# Interface mutations in a minibinder designed against an AbiEii toxin

The target was the nucleotidyl transferase AbiEii toxin of a type IV toxin-antitoxin system from Bacteroidota.

Target sequence: MDVFDEQMLSIWKAFKTHNLAYIMVGGFAVNLHGFQRTTGDVDIWIKDSKENRHAFTQCLQALNYADLPQIETIDFVPGFTTFLLNSGIELDIMTWLKGFDQEDFDNCLAYASIAKIRELEIPFLHINHLLEAKKATSRPKDLIDIIELEKIRKERTD

Starting binder sequence: RTNEPLYHFDEEDDMRATAKKLRAALAADKGLKSVTLEILPPQKDDNGDEFYVIRVRFQRKNQ

Predicted complex (target, then binder):
């Protein structure tokens, strides 16, 4: 599954329509930086504010997921929540990211890389921040991602 | 339509604290036609570390 697939477009359109503050992380962010490997989940870090949680509930409704206002009041910390969309896509939502404090969100978004598809702009985690996140989790697949991302970063500098 | 959010936690104590809050919030939601909250058996990740999952299944009254 590719971030540019047609079934993904409805997600990005909903996020744009409702002004969701988000950063794409995880396997799709790795793919967009240039290391292609299989990934199935859409991993999204959203800003943890009352306004943004409300924006996310509007996005879920636009994606034909039933209204769930508890998202606006229940802390996701220290976890994430998976929403299985009607398309079969698993959307993983978190309000924090290992290796970062919640107040780091605005800075990470300001430095985020941008993927463009048609008229949509999709922020994904800057390679430095993605490396920090992967080092914080350090699972076996994260170690492979770290090696490849460090090669890509080295080729971009100098 | 699938209305089954899965809440994932690294620690059992965090999962149980969230389950208590979530059950209370769901019980207070007058817009729900049906709701169940299930704590799944402990799961293991690729490193053999345990993680914990709450499954919520719900339907809303028609709007």
């Amino acid at each position: 599954m590719d971030v540019f697939d047609e079934q993904m477009l409805s997600i990005w359109k909903a996020f744009k329509t409702h002004n969701l503050a988000y950063i794409m992380v995880g396997g799709f962010a790795v793919n967009l930086h240039g290391f292609q490997r299989t990934t199935g989940d859409v991993d999204i870090w959203i800003k943890d504010s009352k306004e943004n949680r409300h924006a996310f509930t509007q996005c879920l409704q636009a994606l034909n997921y039933a209204d769930l206002p508890q998202i606006e009041t229940i802390d996701f910390v220290p976890g994430f929540t998976t929403f299985l969309l009607n398309s079969g896509i698993e959307l993983d939502i978190m309000t924090w990211l290992k290796g970062f404090d919640q107040e780091d969100f605005d800075n990470c978004l300001a430095y985020a890389s941008i993927a463009k598809i048609r008229e949509l702009e999709i922020p994904f985690l800057h390679i430095n921040h993605l490396l920090e996140a992967k080092k914080a989790t350090s699972r076996p697949k994260d170690l492979i991602d770290i090696i490849e991302l460090e090669k890509i970063r080295k080729e971009r500098t100098d | 339509r699938t209305n089954e959010p899965l809440y994932h936690f690294d620690e059992e104590d965090d999962m149980r604290a969230t389950a208590k809050k979530l059950r209370a919030a769901l019980a207070a939601d007058k817009g729900l036609k049906s709701v169940t909250l299930e704590i799944l058996p402990p799961q293991k990740d690729d490193n053999g570390d345990e993680f914990y999952v709450i499954r919520v299944r719900f339907q809303r009254k028609n709007q």

All structures and changes in binding described here were predicted by computation, and none was measured.

## 1. R1N, T2L and D29Q

Adding R1N, T2L and D29Q to the starting binder, the first baseline, was predicted to weaken binding. Leu2 found nonpolar partners in target Leu60, Phe83 and Leu85, and Asn1 formed a backbone hydrogen bond with target Leu84. However, binder positions 1, 4, 29 and 60 lost their original hydrogen bonds, which may have outweighed these gains.

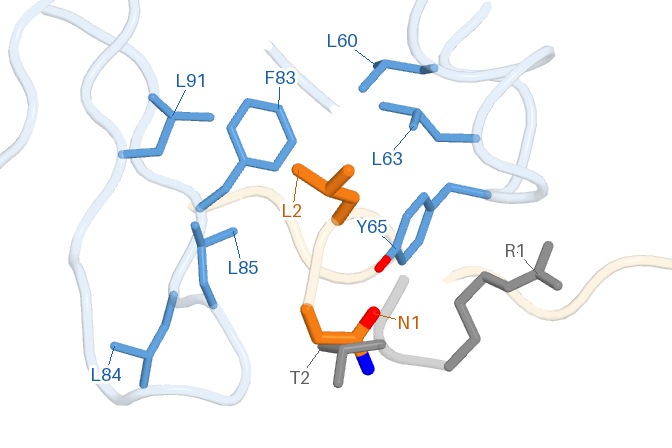
R1N and T2L near target Leu60, Phe83, Leu84 and Leu85, with the old binder laid onto the new pose (old side chains gray, new ones orange, target residues blue). The close-ups each come from a single predicted structure, whose polar contacts are dashed; a bond that most other predictions lack is treated as absent in the text.

## 2. L22I and D29S

L22I with D29S was judged a loss for predicted binding. In the baseline, helical Leu22 lay against target Ile74, and loop residue Asp29 hydrogen-bonded to target Gln70. The variant could not be placed reliably, so a poorly fitting isoleucine or a serine too short to reach remained conjectures.

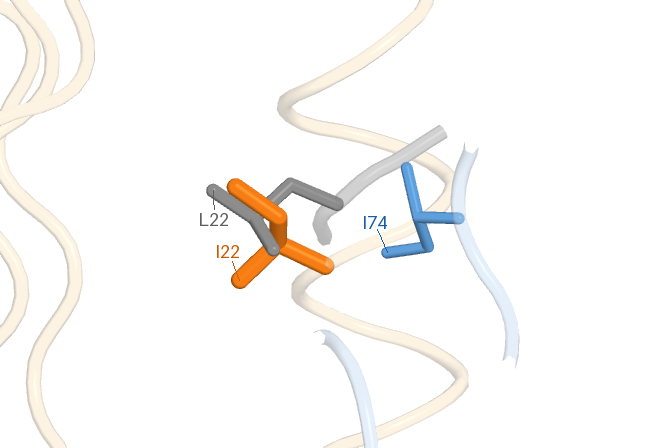
L22I beside target Ile74.

## 3. N3Y and P5I

Applied to the baseline, N3Y and P5I strongly favored predicted binding, and both were carried forward. On the binder's first strand, Tyr3 exchanged a hydrogen bond to the backbone of target Ala66 for packing against target Tyr65. Whereas Pro5 had met only target Phe83, Ile5 also reached Tyr65 and Leu68. A salt bridge appeared between binder Lys21 and target Asp75.

The larger side chains probably buried this hydrophobic patch more fully, and isoleucine generally suits a strand better than proline does. Neither mutation was tested alone.

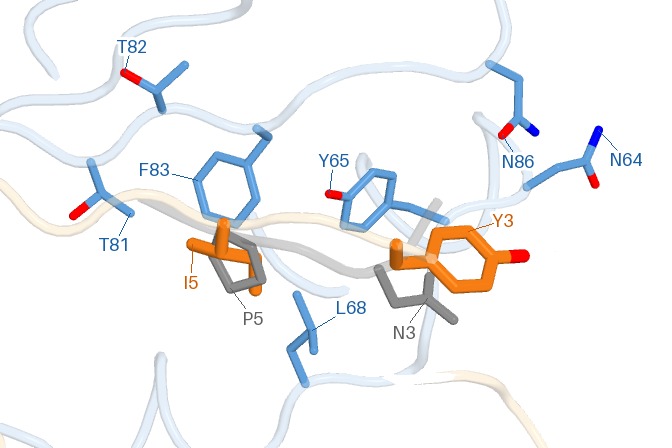
N3Y and P5I with target Tyr65, Leu68 and Phe83.

## 4. H8E and L22Q

Relative to the new baseline, H8E and L22Q were predicted to disfavor complex formation sharply. Binder His8 had paired its backbone with target Phe80 and rested against that residue, while binder Leu22 had touched target Gln70. No dependable complex emerged. A carboxylate may have been a poor neighbor for the aromatic ring, although the more polar helix could also have mattered.

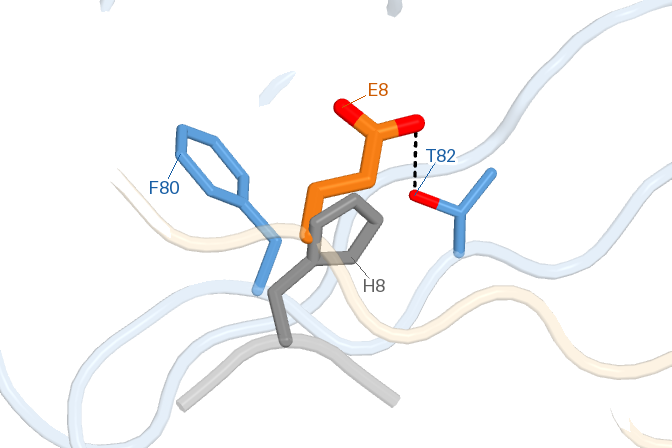
H8E near target Phe80 and Thr82.

## 5. R1H and Y7E

The complex bearing R1H and Y7E was expected to be much looser than the baseline complex. Arg1 had hydrogen-bonded to target Asn86, and Tyr7, on the first strand, had covered target Thr81. Replacing that broad ring with a charge plausibly removed useful packing, but the variant's position was too uncertain to confirm this.

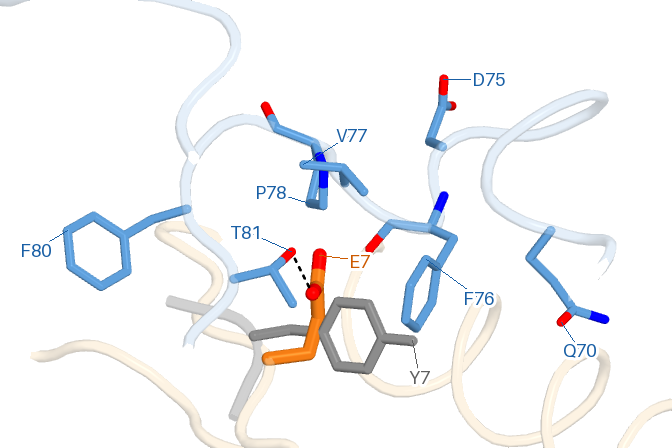
Y7E with target Val77, Phe80 and Thr81.

## 6. D10S, D14L and T18V

Introducing D10S, D14L and T18V made predicted binding much weaker. Loop residue Asp10 had shared a backbone hydrogen bond with target Pro78, which Ser10 only grazed. In the binder's helix, position 14 shifted from target Val77 to Pro78, and position 18 remained marginal. Binder Phe9 also left target Val77, so the added hydrophobicity apparently failed to compensate for a loosened strand end.

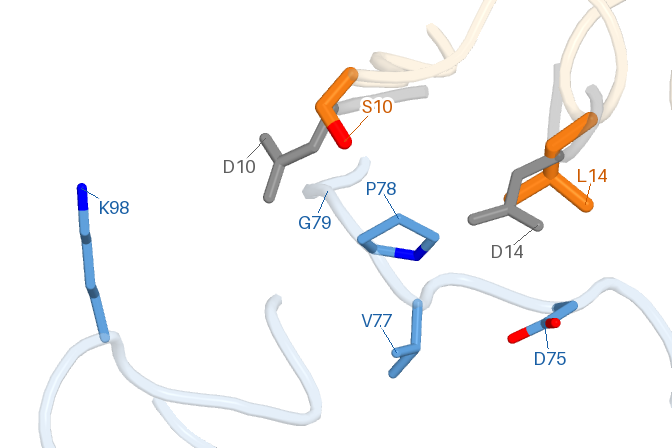
D10S and D14L near target Val77, Pro78 and Lys98.

## 7. I5R and R60E

I5R with R60E counted as a major setback for computed binding. Ile5 had occupied the target's Tyr65, Leu68 and Phe83 patch, and Arg60, on the fourth strand, had leaned on target Ala66. The cost of burying arginine among nonpolar groups was a likely contributor, though no trustworthy arrangement was obtained.

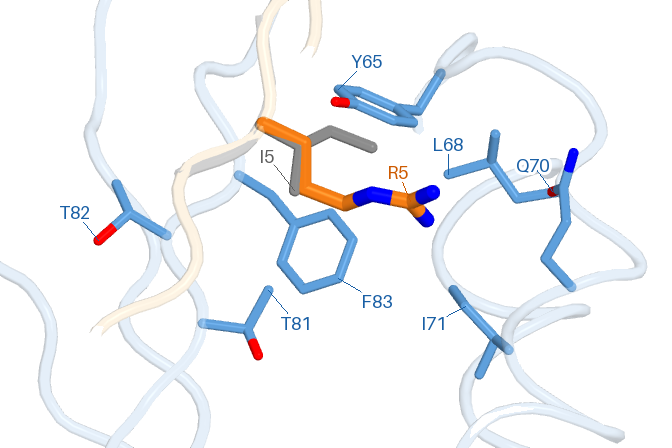
I5R among target Tyr65, Leu68 and Phe83.

## 8. Y3N, I5P and V35A

In the baseline background, Y3N, I5P and V35A strongly disfavored modelled binding. The first two restored the starting residues: Asn3 regained its bond to the backbone of target Ala66, and Pro5 touched only target Phe83. Binder position 35 made no lasting target contact in either form. The reversal supported the value of Tyr3 and Ile5 as a pair, although V35A might have affected the fold.

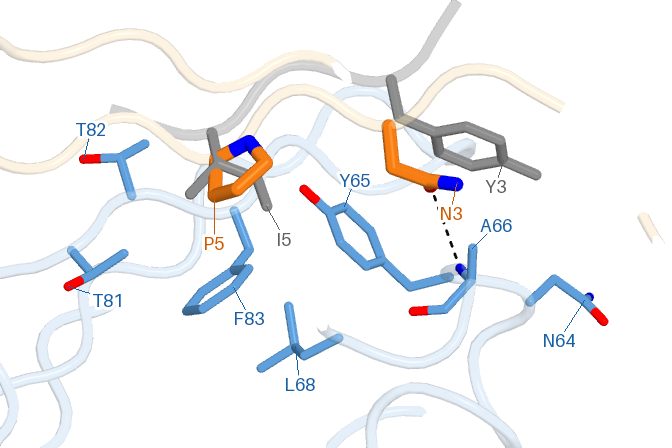
Y3N and I5P with target Tyr65, Ala66, Leu68 and Phe83.

## 9. H8Y, F9L and D10W

Compared with the baseline, H8Y, F9L and D10W appeared in the predictions to hinder complex formation greatly. Tyr8 kept the pairing with target Phe80, and Leu9 still met target Val77. Trp10 reached target Gly79, Phe80 and Trp96 but gave up the backbone bond to Pro78. Its bulk may have displaced the binder's loop, though the contacts did not clearly explain so large a decline.

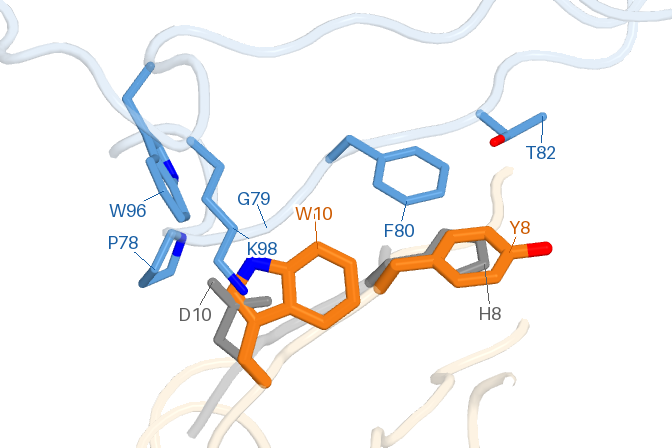
H8Y and D10W near target Pro78, Gly79, Phe80 and Trp96.

## 10. R1E, I5R and L6P

With R1E, I5R and L6P, the predicted complex was far looser than with the baseline. Arg1 had bonded to target Asn86, Ile5 had filled the hydrophobic patch, and Leu6 had paired with the backbone of target Thr82. The new contacts could not be established. Proline lacks an amide hydrogen and could have broken the strand pairing, compounding the charge at binder position 5.

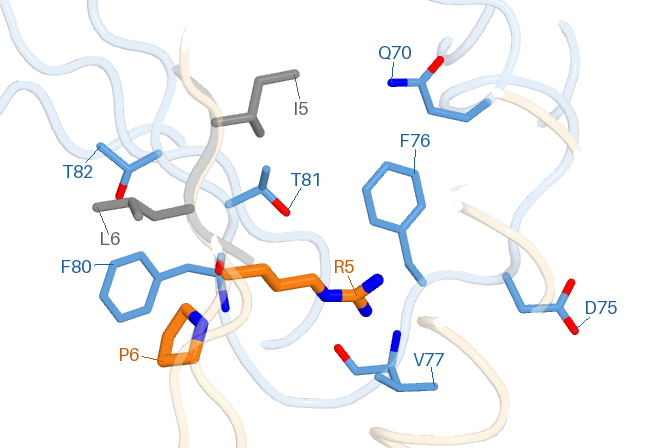
I5R and L6P, laid onto the earlier design's pose, near target Phe80, Thr81 and Thr82.

## 11. T18I and D29L

Adding T18I and D29L was expected to weaken binding substantially. Helical Ile18 engaged target Ile74 and Asp75, whereas threonine had scarcely reached the target, and Leu29 touched target Pro69 as aspartate had. Meanwhile, binder Ile5 lost target Leu68 and binder Lys21 lost its salt bridge, suggesting that the new packing shifted the binder unfavorably.

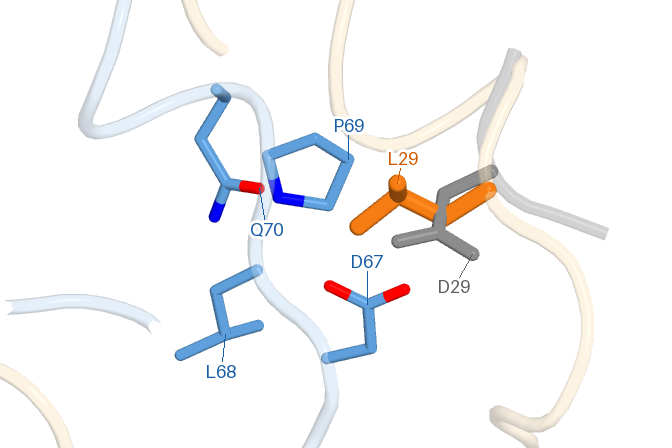
D29L beside target Pro69 and Gln70.

## 12. R1Y and I5L

R1Y with I5L was rated a heavy loss for predicted binding, and no convincing binding mode was found. Tyr1 replaced the arginine that had bonded to target Asn86, while Leu5 preserved the nonpolar character needed beside target Leu68 and Phe83. Isoleucine's branching near the backbone may have suited this strand better, but the terminal tyrosine could equally have been responsible.

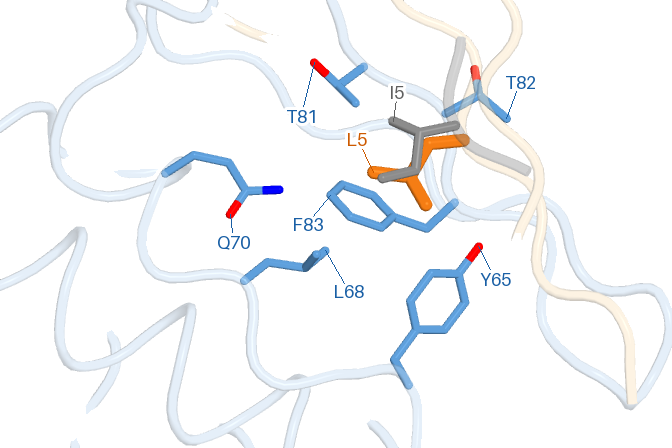
I5L with target Tyr65, Leu68 and Phe83.

## 13. H8L, D10L and R60Y

Applied together, H8L, D10L and R60Y markedly disfavored computed binding. His8 and Asp10 had made backbone bonds to target Phe80 and Pro78, and Arg60 had contacted target Ala66. Leucines can form the same backbone bonds, so the original side chains probably mattered too, but the variant's uncertain placement left the cause open.

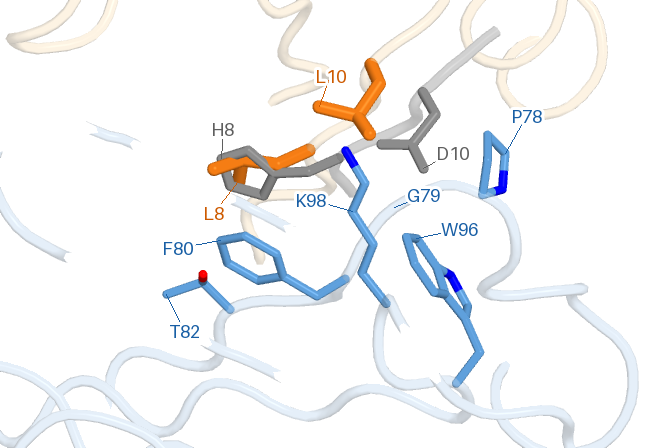
H8L and D10L near target Pro78, Phe80, Thr82 and Lys98.

## 14. R1Q, R16E and L26Y

Relative to the baseline, R1Q, R16E and L26Y were predicted to favor complex formation, and all three were retained. Gln1 preserved the hydrogen bond to target Asn86, while binder position 16 had no stable target contact before or after. On the helix, Leu26 had only brushed target Gln70, whereas Tyr26 lay against both Leu68 and Gln70. Binder Leu6 and Tyr7 gained packing, and His8 added a hydrogen bond to target Thr82.

A ring with a polar tip plausibly suited the mixed surface opposite Tyr26, although no mutation could be credited individually. The salt bridge from binder Lys21 disappeared despite the improvement.

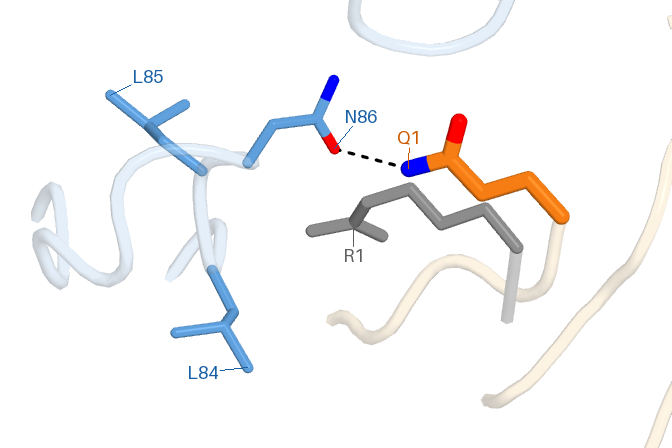
R1Q with target Leu84, Leu85 and Asn86.

## 15. Y7F, N47D and R60K

The complex carrying Y7F, N47D and R60K was modelled as much looser than that of the updated baseline. Phe7 kept target Thr81 but exchanged Val77 for Ile74. Loop residue Asp47 lost asparagine's hydrogen bond to the backbone of target Ser138, and Lys60 lost arginine's bond to the backbone of target Asp67. Aspartate lacks a side-chain donor and lysine has a shorter reach, which may explain these losses. The salt bridge from binder Lys21 returned, but one between binder Asp10 and target Lys98 was lost.

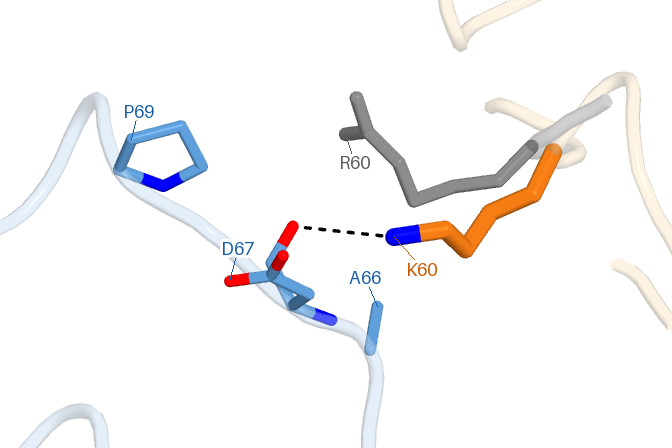
R60K beside target Ala66, Asp67 and Pro69.

## 16. E4I, H8I and A25H

Introducing E4I, H8I and A25H was predicted to make binding far weaker. Glu4 had hydrogen-bonded with target Tyr65 and Leu84, His8 had bonded with target Phe80 and Thr82, and Ala25 had sat against target Ile74. Isoleucine could not reproduce histidine's polar ring, and His25 may have crowded the helix contact, but no reliable structure was available to test either idea.

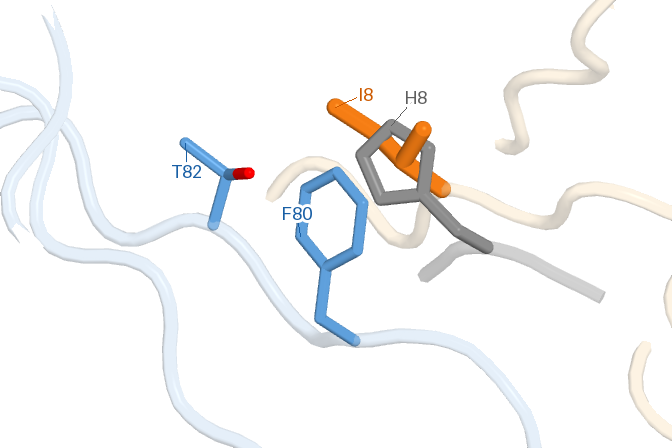
H8I near target Phe80 and Thr82.

## The resulting design and the target's preferences

The best design was variant 14, which carried R1Q, N3Y, P5I, R16E and L26Y. It had a confidently modelled interface and was predicted to bind far better than the starting binder.

Final binder sequence: QTYEILYHFDEEDDMEATAKKLRAAYAADKGLKSVTLEILPPQKDDNGDEFYVIRVRFQRKNQ

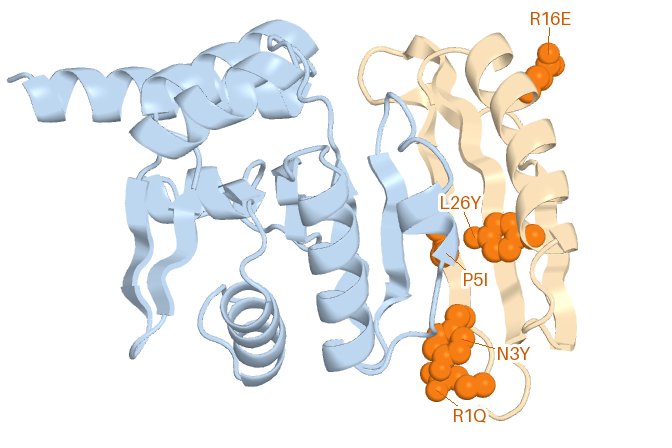
The whole final complex, with the target pale blue, the binder pale orange and side chains that differ from the start as orange spheres.

The predictions favored a binder whose first strand paired through positions 4, 6 and 8 with the backbone of target Leu84, Thr82 and Phe80. The largest gain came with aromatic Tyr3 and branched, nonpolar Ile5 over target Tyr65, Leu68 and Phe83. Further along, binder Tyr7 and Phe9 covered target Val77, His8 offered a polar ring to target Phe80 and Thr82, and acidic Asp10 met target Lys98. On the binder's helix, small Ala25 and aromatic Tyr26 extended the packing, while hydrogen-bonding Gln1, Asp29, Asn47 and Arg60 lined the edges.

Because mutations were always combined, preferences at single positions remained inferences. The predictions argued against charge at binder positions 5 and 7, proline in the pairing strand, and replacement of His8, Asp10, Asp29 or Arg60. They favored added hydrophobic packing when the strand pairing and its surrounding polar residues were preserved.